Q: What is the starting design, and how does it sit on its target?

A: The target is a cupin type-2 domain-containing protein, or one domain of it: MCAGLAACPPRTGYLACHRHTQAEIYYITAGSGVVVIDGTEHVVSKGAVVFIPGDAEHGVRNEGEESLEWFYVFPTAGFGDVVYRFSRETKL

The starting design is an 84-residue minibinder: VRHFPARSDDLQIIAAMAWALLEALDRADDDGDYSSYSVRFWAEVGDKEFEFYFIFESKHTDELRDLLKAILQNSKGFKFKKLR

Here is the predicted structure of the unmutated complex.
């Protein structure tokens, strides 16, 4: 497995919607925000654990006033195998 | 969004979460207490207690369990306390 920490700034921070073949878990460690999975919005806050199925389109929005922070975890040994794909060409 | 490397303490918390979530999922299935709203669960790492809540749609349970097991297989066999 491999894991990293993401920090999404307040008010305007976001992670562009994308997908990859690997399943993924987010664990929210600080702040609150919205995780979108296949078009469904999930309100999250500290302590939330979110499962993202393989090939599910997903993204993050932070419209709140605090930094939104989470660990992300993949089943692969490294990040090199994770190929990000975007289903739309909309500029973000 | 800025990305940072996970530290060893972070990996221990992630492993504890994966173990506790597997236990919570097994309990929810047995009790029929499974809801689309959330599953709350806890783990202790060292002397710190962590509270988690899982937001889940039930149609992906097998894939989720496979990922959680993969996380635990890559752990150092750390023992975790279940706090309820």

The structures here are models, so every effect on binding is a prediction, not a measurement.

The binder's first strand pairs with the target's backbone at Leu5 and Ala7, and its third strand does so at Gly47 and Val49. Its two helices cover a largely nonpolar sheet, the first touching target Tyr27, Val49, Phe71 and Val73, and the second Ile25, Phe51 and nearby loops. Each mutant is made from the incumbent, the best design so far, and compared with it.

Q: What happens with binder Asp10 to Ser and Glu57 to Leu?

A: The pair is predicted to destabilize the complex. Ser10, in the first helix, touches target Phe71 as Asp did. On the third strand, Glu57 only grazed target His42, and Leu merely brushes it and Ile37, Phe51 and Pro53. Binder Leu67 loses target Phe51, so the added nonpolar surface seems to bring little real packing.

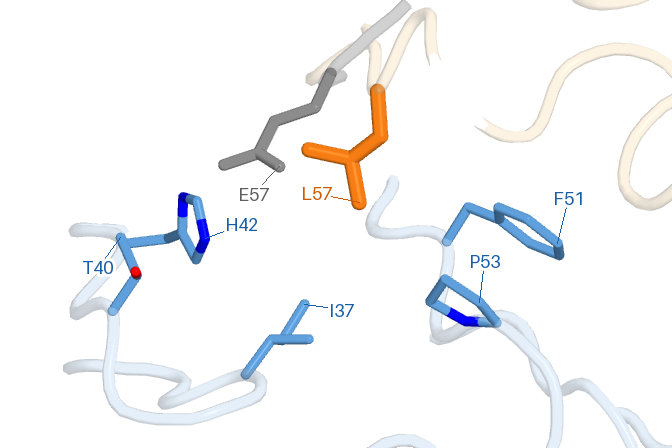
Glu57 to Leu near target Ile37, His42, Phe51 and Pro53, with the old side chain gray, the new one orange and target residues blue. Throughout, dashed lines are the polar contacts of just the one model drawn; the text goes by what most predictions agree on, which may be fewer bonds.

Q: And Leu21 to His, Tyr53 to Arg and Phe54 to Val?

A: This mutant scores below the incumbent. His21, in the first helix, sits more firmly on target Val49, but the third strand loosens. Tyr53 hydrogen-bonded to target Ser45 and paired with the backbone of Gly47 and Val49, whereas Arg scarcely reaches the latter two. Val54 gives up target Phe51 and only skims Val49. Weaker strand pairing is a plausible cause.

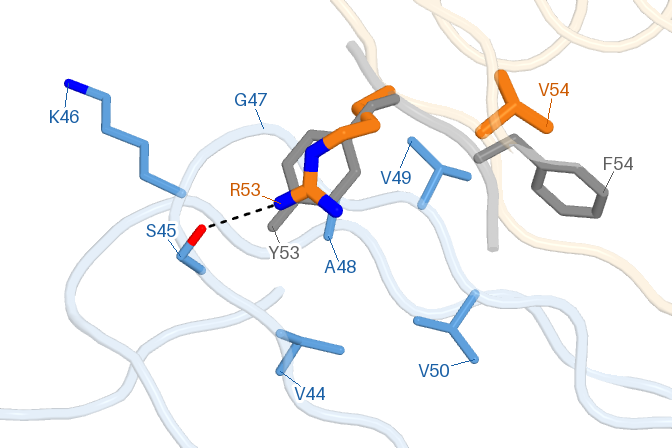
Tyr53 to Arg and Phe54 to Val beside the target stretch from Val44 to Val50.

Q: What about Met17 to Ala, Phe54 to Tyr and Leu67 to Asp?

A: They bring a large predicted loss. Ala17 and Tyr54 still touch target Val49, though Tyr54 loses Phe51. In the second helix, Leu67 lay against target Ala23, Glu24, Ile25, Phe51 and Pro75; Asp keeps only Ala23 and Phe51, and binder Glu63 loses its packing too. Putting a carboxylate on this greasy patch is probably costly, though that mutation is not isolated.

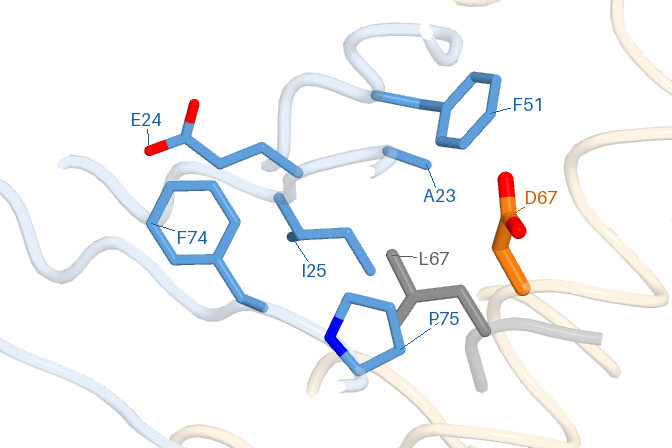
Leu67 to Asp among target Ala23, Glu24, Ile25, Phe51 and Pro75.

Q: How do Ile13 to Leu and Leu64 to Gly fare?

A: They score far below the incumbent, and the model cannot place the binder reliably. Ile13, in the first helix, rested on target Tyr27, and Leu64, in the second, on Ile25 and Phe51. Glycine removes a nonpolar side chain and tends to weaken helices, making it the likelier cause.

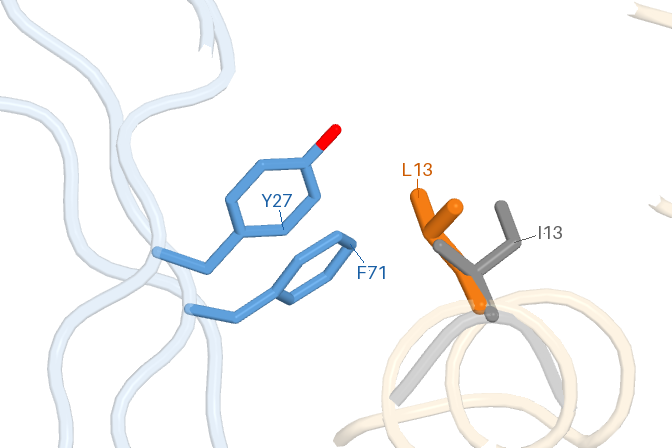
Ile13 to Leu with target Tyr27 and Phe71.

Q: What comes of Asp10 to Leu with Met17 to Phe?

A: These are predicted to destabilize the complex greatly. Leu10 stays on target Phe71, while Phe17 extends Met's contact with Val49 to Ile25 and Tyr27. Binder Ile55 also gains a backbone bond to target Phe51. The richer contacts do not explain the loss, although a rigid ring may fit less comfortably than flexible Met.

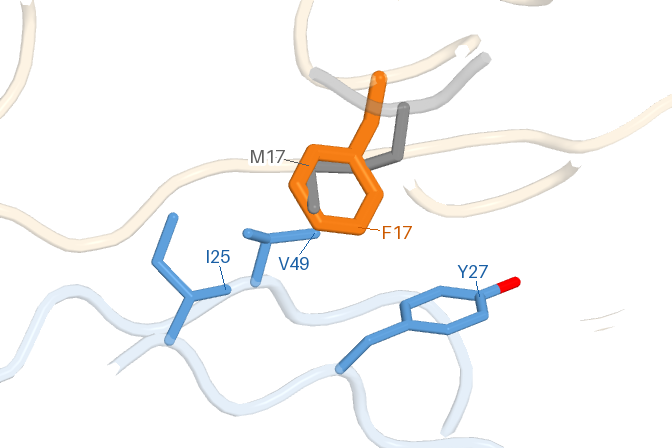
Met17 to Phe with target Ile25, Tyr27 and Val49.

Q: And Ile13 to Val, Tyr53 to Thr and Leu64 to Trp?

A: The result is a predicted loss. Val13 keeps target Tyr27 and adds Phe71. Thr53 preserves the strand pairing but lacks Tyr's bonds to target Ser45 and its packing on Gly47 and Ala48. Trp64 keeps target Phe51 without Ile25, and binder Leu67 loses Phe51, suggesting that the indole is too bulky here.

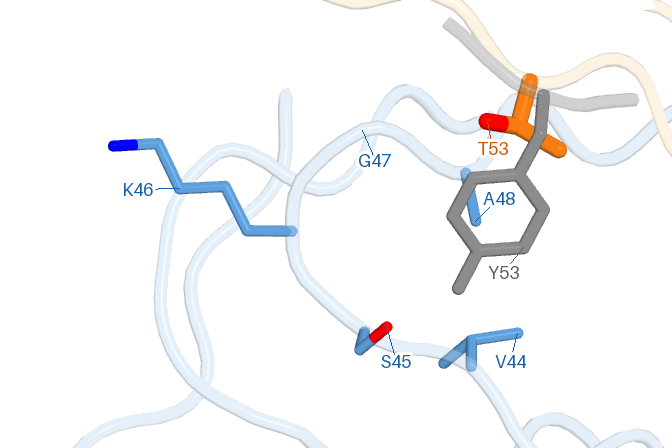
Tyr53 to Thr beside target Ser45, Lys46, Gly47 and Ala48.

Q: What do Arg2 to Lys, Met17 to Ala and Leu64 to Phe do?

A: The mutant scores about level with the incumbent, which stays. Lys2 keeps the first strand's backbone bond to target Ala7, Ala17 hardly reaches Val49, and Phe64 covers Ile25 and Phe51 as Leu did. Since Ala17 is tolerated in this company, it seems unlikely to explain the earlier large loss alongside Tyr54 and Asp67.

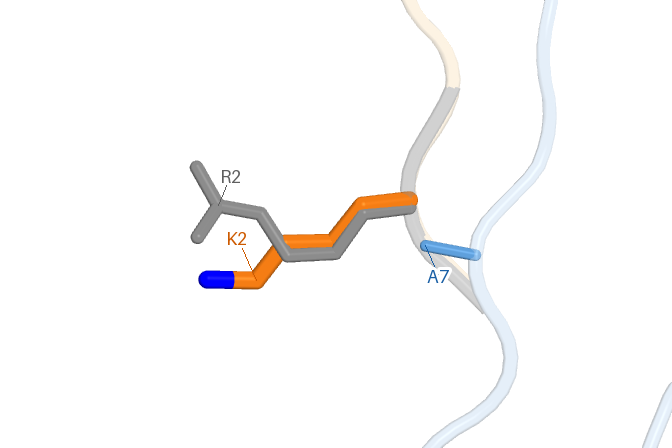
Arg2 to Lys next to target Ala7.

Q: What about Arg2 to Trp, His60 to Trp and Ile71 to Ser?

A: The predicted loss is large, and no dependable binding pose emerges. Arg2 paired with target Ala7. In the second helix, His60 lay on target Phe51 and Pro53, and Ile71 on Met1 and Val73. Ser removes nonpolar bulk and either Trp might crowd its surroundings, but their effects cannot be separated.

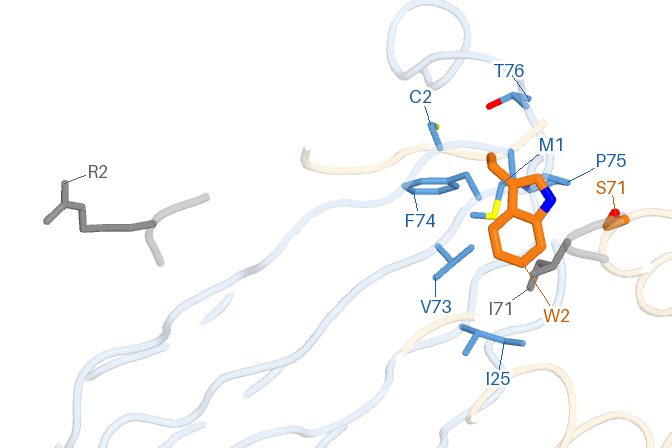
Arg2 to Trp and Ile71 to Ser, laid onto the earlier design's pose, with target residues including Met1, Ile25, Val73 and Pro75.

Q: How about Arg2 to Met, Leu11 to Val and Asn74 to Ser?

A: This one falls below the incumbent. Met2 keeps the backbone bond to target Ala7. Leu11, in the first helix, grazed target Met1 and Ala3, and Val grazes only Met1. Ser74, in the second helix, adds a bond to Met1's backbone, while binder Phe54 loses target Phe51. These modest shifts give no clear cause.

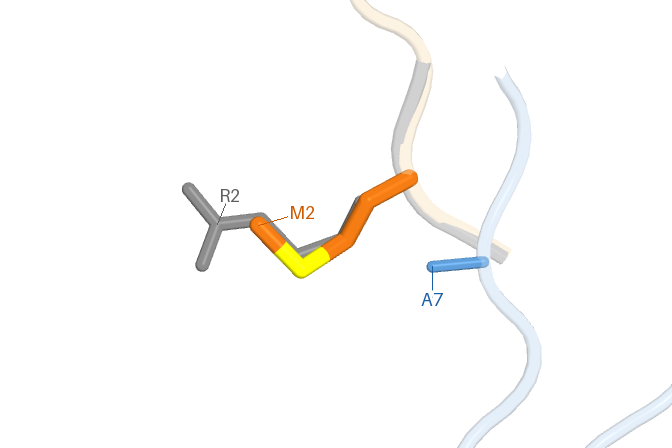
Arg2 to Met next to target Ala7.

Q: And Leu64 to Arg with Leu68 to His?

A: Together they are predicted to destabilize the complex. Arg64 retains target Phe51 but loses Ile25, which His68, a helical turn along, now touches more firmly than Leu did. A charged group probably suits this nonpolar surface less well than Leu or Phe at position 64.

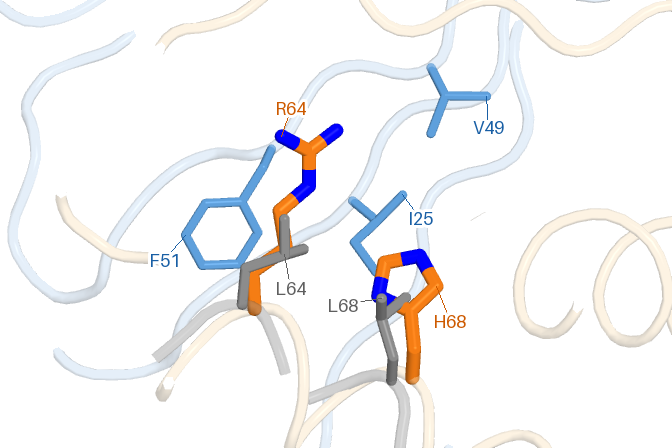
Leu64 to Arg and Leu68 to His against target Ile25, Val49 and Phe51.

Q: What follows from Arg2 to His, Ile55 to Ser and Glu63 to Ile?

A: The mutant lands far below the incumbent. His2 still pairs with target Ala7, but Ser55 loses Ile's packing on His42 and its backbone bond to Val49. Glu63, in the second helix, touched target Ala23, Phe51 and Pro53 and hydrogen-bonded to the backbone of Gly54. Ile cannot make that side-chain bond and keeps only Phe51. Both losses may contribute.

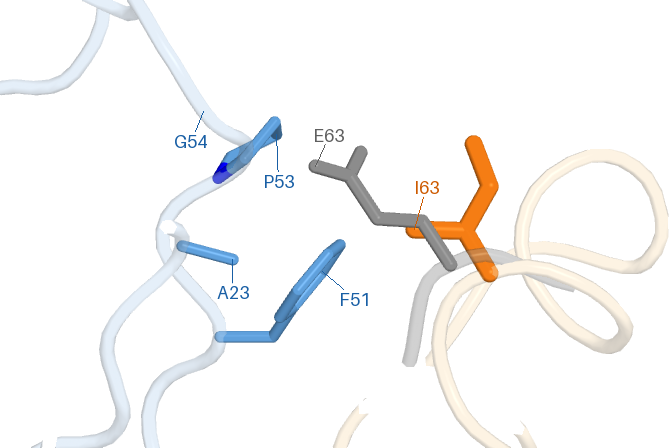
Glu63 to Ile with target Ala23, Phe51, Pro53 and Gly54.

Q: What about His3 to Ser and Glu63 to Arg?

A: They give a predicted loss. Ser3, on the first strand, preserves His's hydrogen bond to target Tyr72. Arg63, like Ile63, keeps only target Phe51. That both lose the Gly54 bond suggests a need for an acceptor such as Glu's carboxylate.

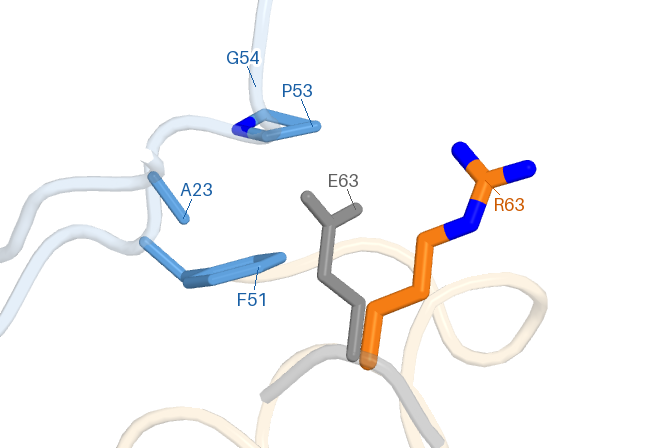
Glu63 to Arg with target Ala23, Phe51, Pro53 and Gly54.

Q: How do Asp10 to His and Phe78 to Val fare?

A: They are predicted to stabilize the complex, and both are carried into a new incumbent. His10 touches target Phe71 as Asp did, and loop position 78 has no lasting target contact before or after. A ring that can be neutral may suit Phe71 better than a carboxylate, but the contacts do not explain the gain, and mutants containing uncharged Ser10 or Leu10 scored lower.

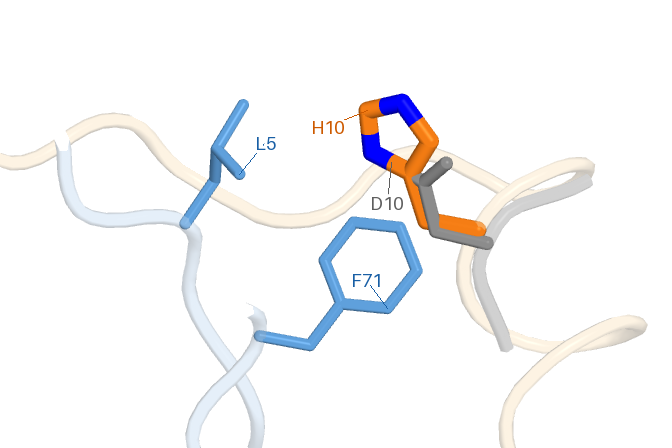
Asp10 to His with target Leu5 and Phe71.

Q: And Ser36 to Glu with Lys81 to Arg?

A: This scores below the new incumbent. The positions, on the binder's second and fourth strands, make no sustained target contact in either form. Binder Phe54 loses a contact with target Val50, so any effect is presumably indirect.

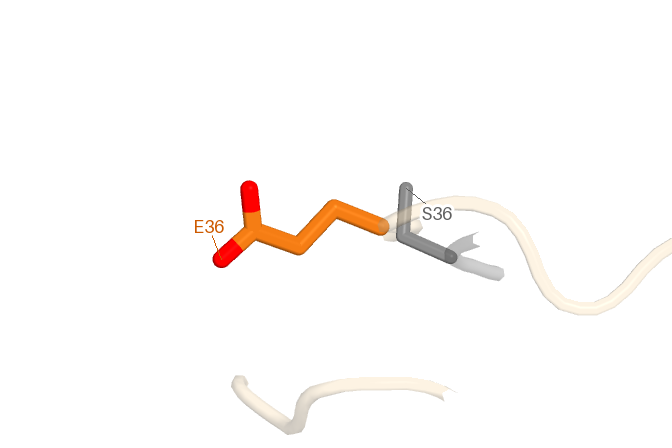
Ser36 to Glu, with no target residue close enough to draw.

Q: What happens with Val1 to Ile, Phe4 to Lys and Leu68 to Lys?

A: The outcome is a predicted gain, and all three join the incumbent. At the binder's tip, Val1 touched target Cys8 and Leu15; the larger Ile also reaches Tyr14 and Trp70. Lys4 gives up Phe's packing on target Leu5 but keeps the backbone bond, and Lys68 loses a marginal contact with Ile25. Binder Ala6 gains a backbone bond to target Ala3, although binder Phe54 loses target Val50 and Phe51. Fuller packing at the tip and less exposed nonpolar surface could both help.

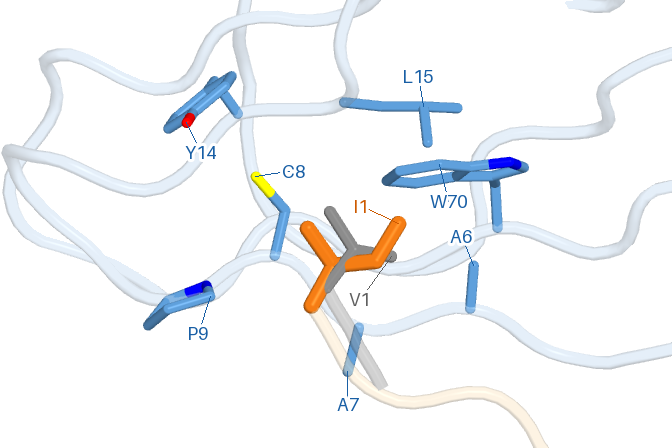
Val1 to Ile among target Cys8, Pro9, Tyr14, Leu15 and Trp70.

Q: What about Lys48 to Arg and Phe52 to Leu?

A: These are predicted to destabilize the complex severely, leaving no trustworthy pose. Both lie on the third strand, where Lys48 had no regular target contact and Phe52 rested on target Tyr27 and Val49. Losing that aromatic ring is the likelier cause, though it is not tested alone.

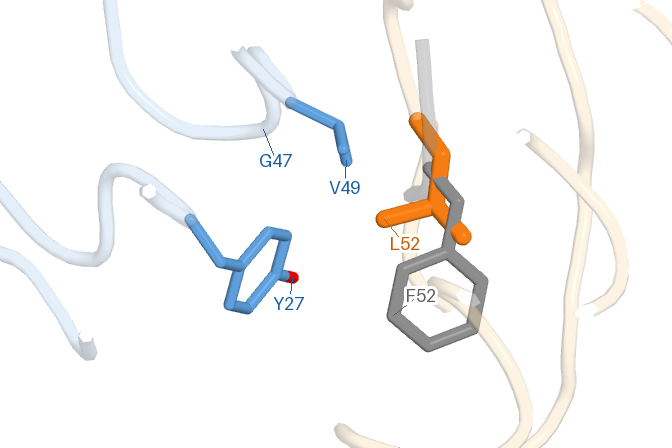
Phe52 to Leu with target Tyr27, Gly47 and Val49.

Q: Which design is best overall?

A: The one carrying Val1 to Ile, Phe4 to Lys, Asp10 to His, Leu68 to Lys and Phe78 to Val. It scores far above the start, with a confidently predicted interface: IRHKPARSDHLQIIAAMAWALLEALDRADDDGDYSSYSVRFWAEVGDKEFEFYFIFESKHTDELRDLKKAILQNSKGVKFKKLR

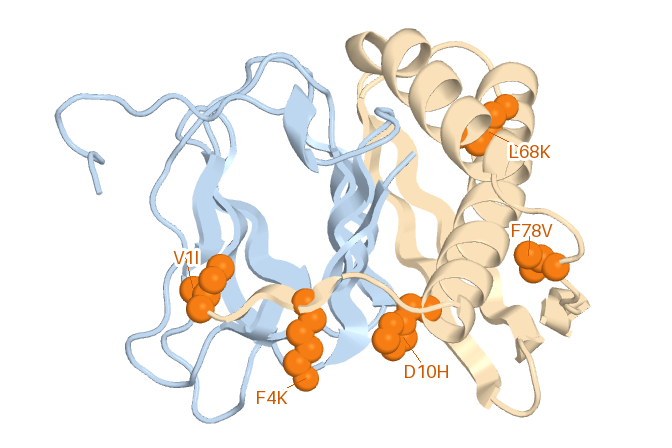
The final complex, with the target pale blue, the binder pale orange and side chains that differ from the start as orange spheres.

Q: What does this target want from a binder?

A: With the caveat that mutations always came in groups, the predictions favor backbone pairing at two edges: binder positions 2, 4 and 6 with target Ala7, Leu5 and Ala3, and binder Tyr53 with target Gly47 and Val49.

They also favor well-fitted nonpolar side chains on the binder: Ile1 against target Leu15 and Trp70, Ile13 and Phe52 on Tyr27, Ile14 and Ile71 on Val73, Leu or Phe at 64 on Ile25 and Phe51, and Leu67 by Ile25 and Pro75. Among polar binder residues, they favor His3 bonding to target Tyr72, His10 on Phe71, His60 by Pro53 and Glu63 bonding to Gly54. Lys is accommodated at binder positions 4 and 68.

They argue against charge at binder positions 64 and 67, Gly or Trp at 64, smaller side chains at 52, 55 or 71, and replacing Tyr53 or Glu63. Extra contacts alone, like those of binder Phe17, do not ensure a predicted gain.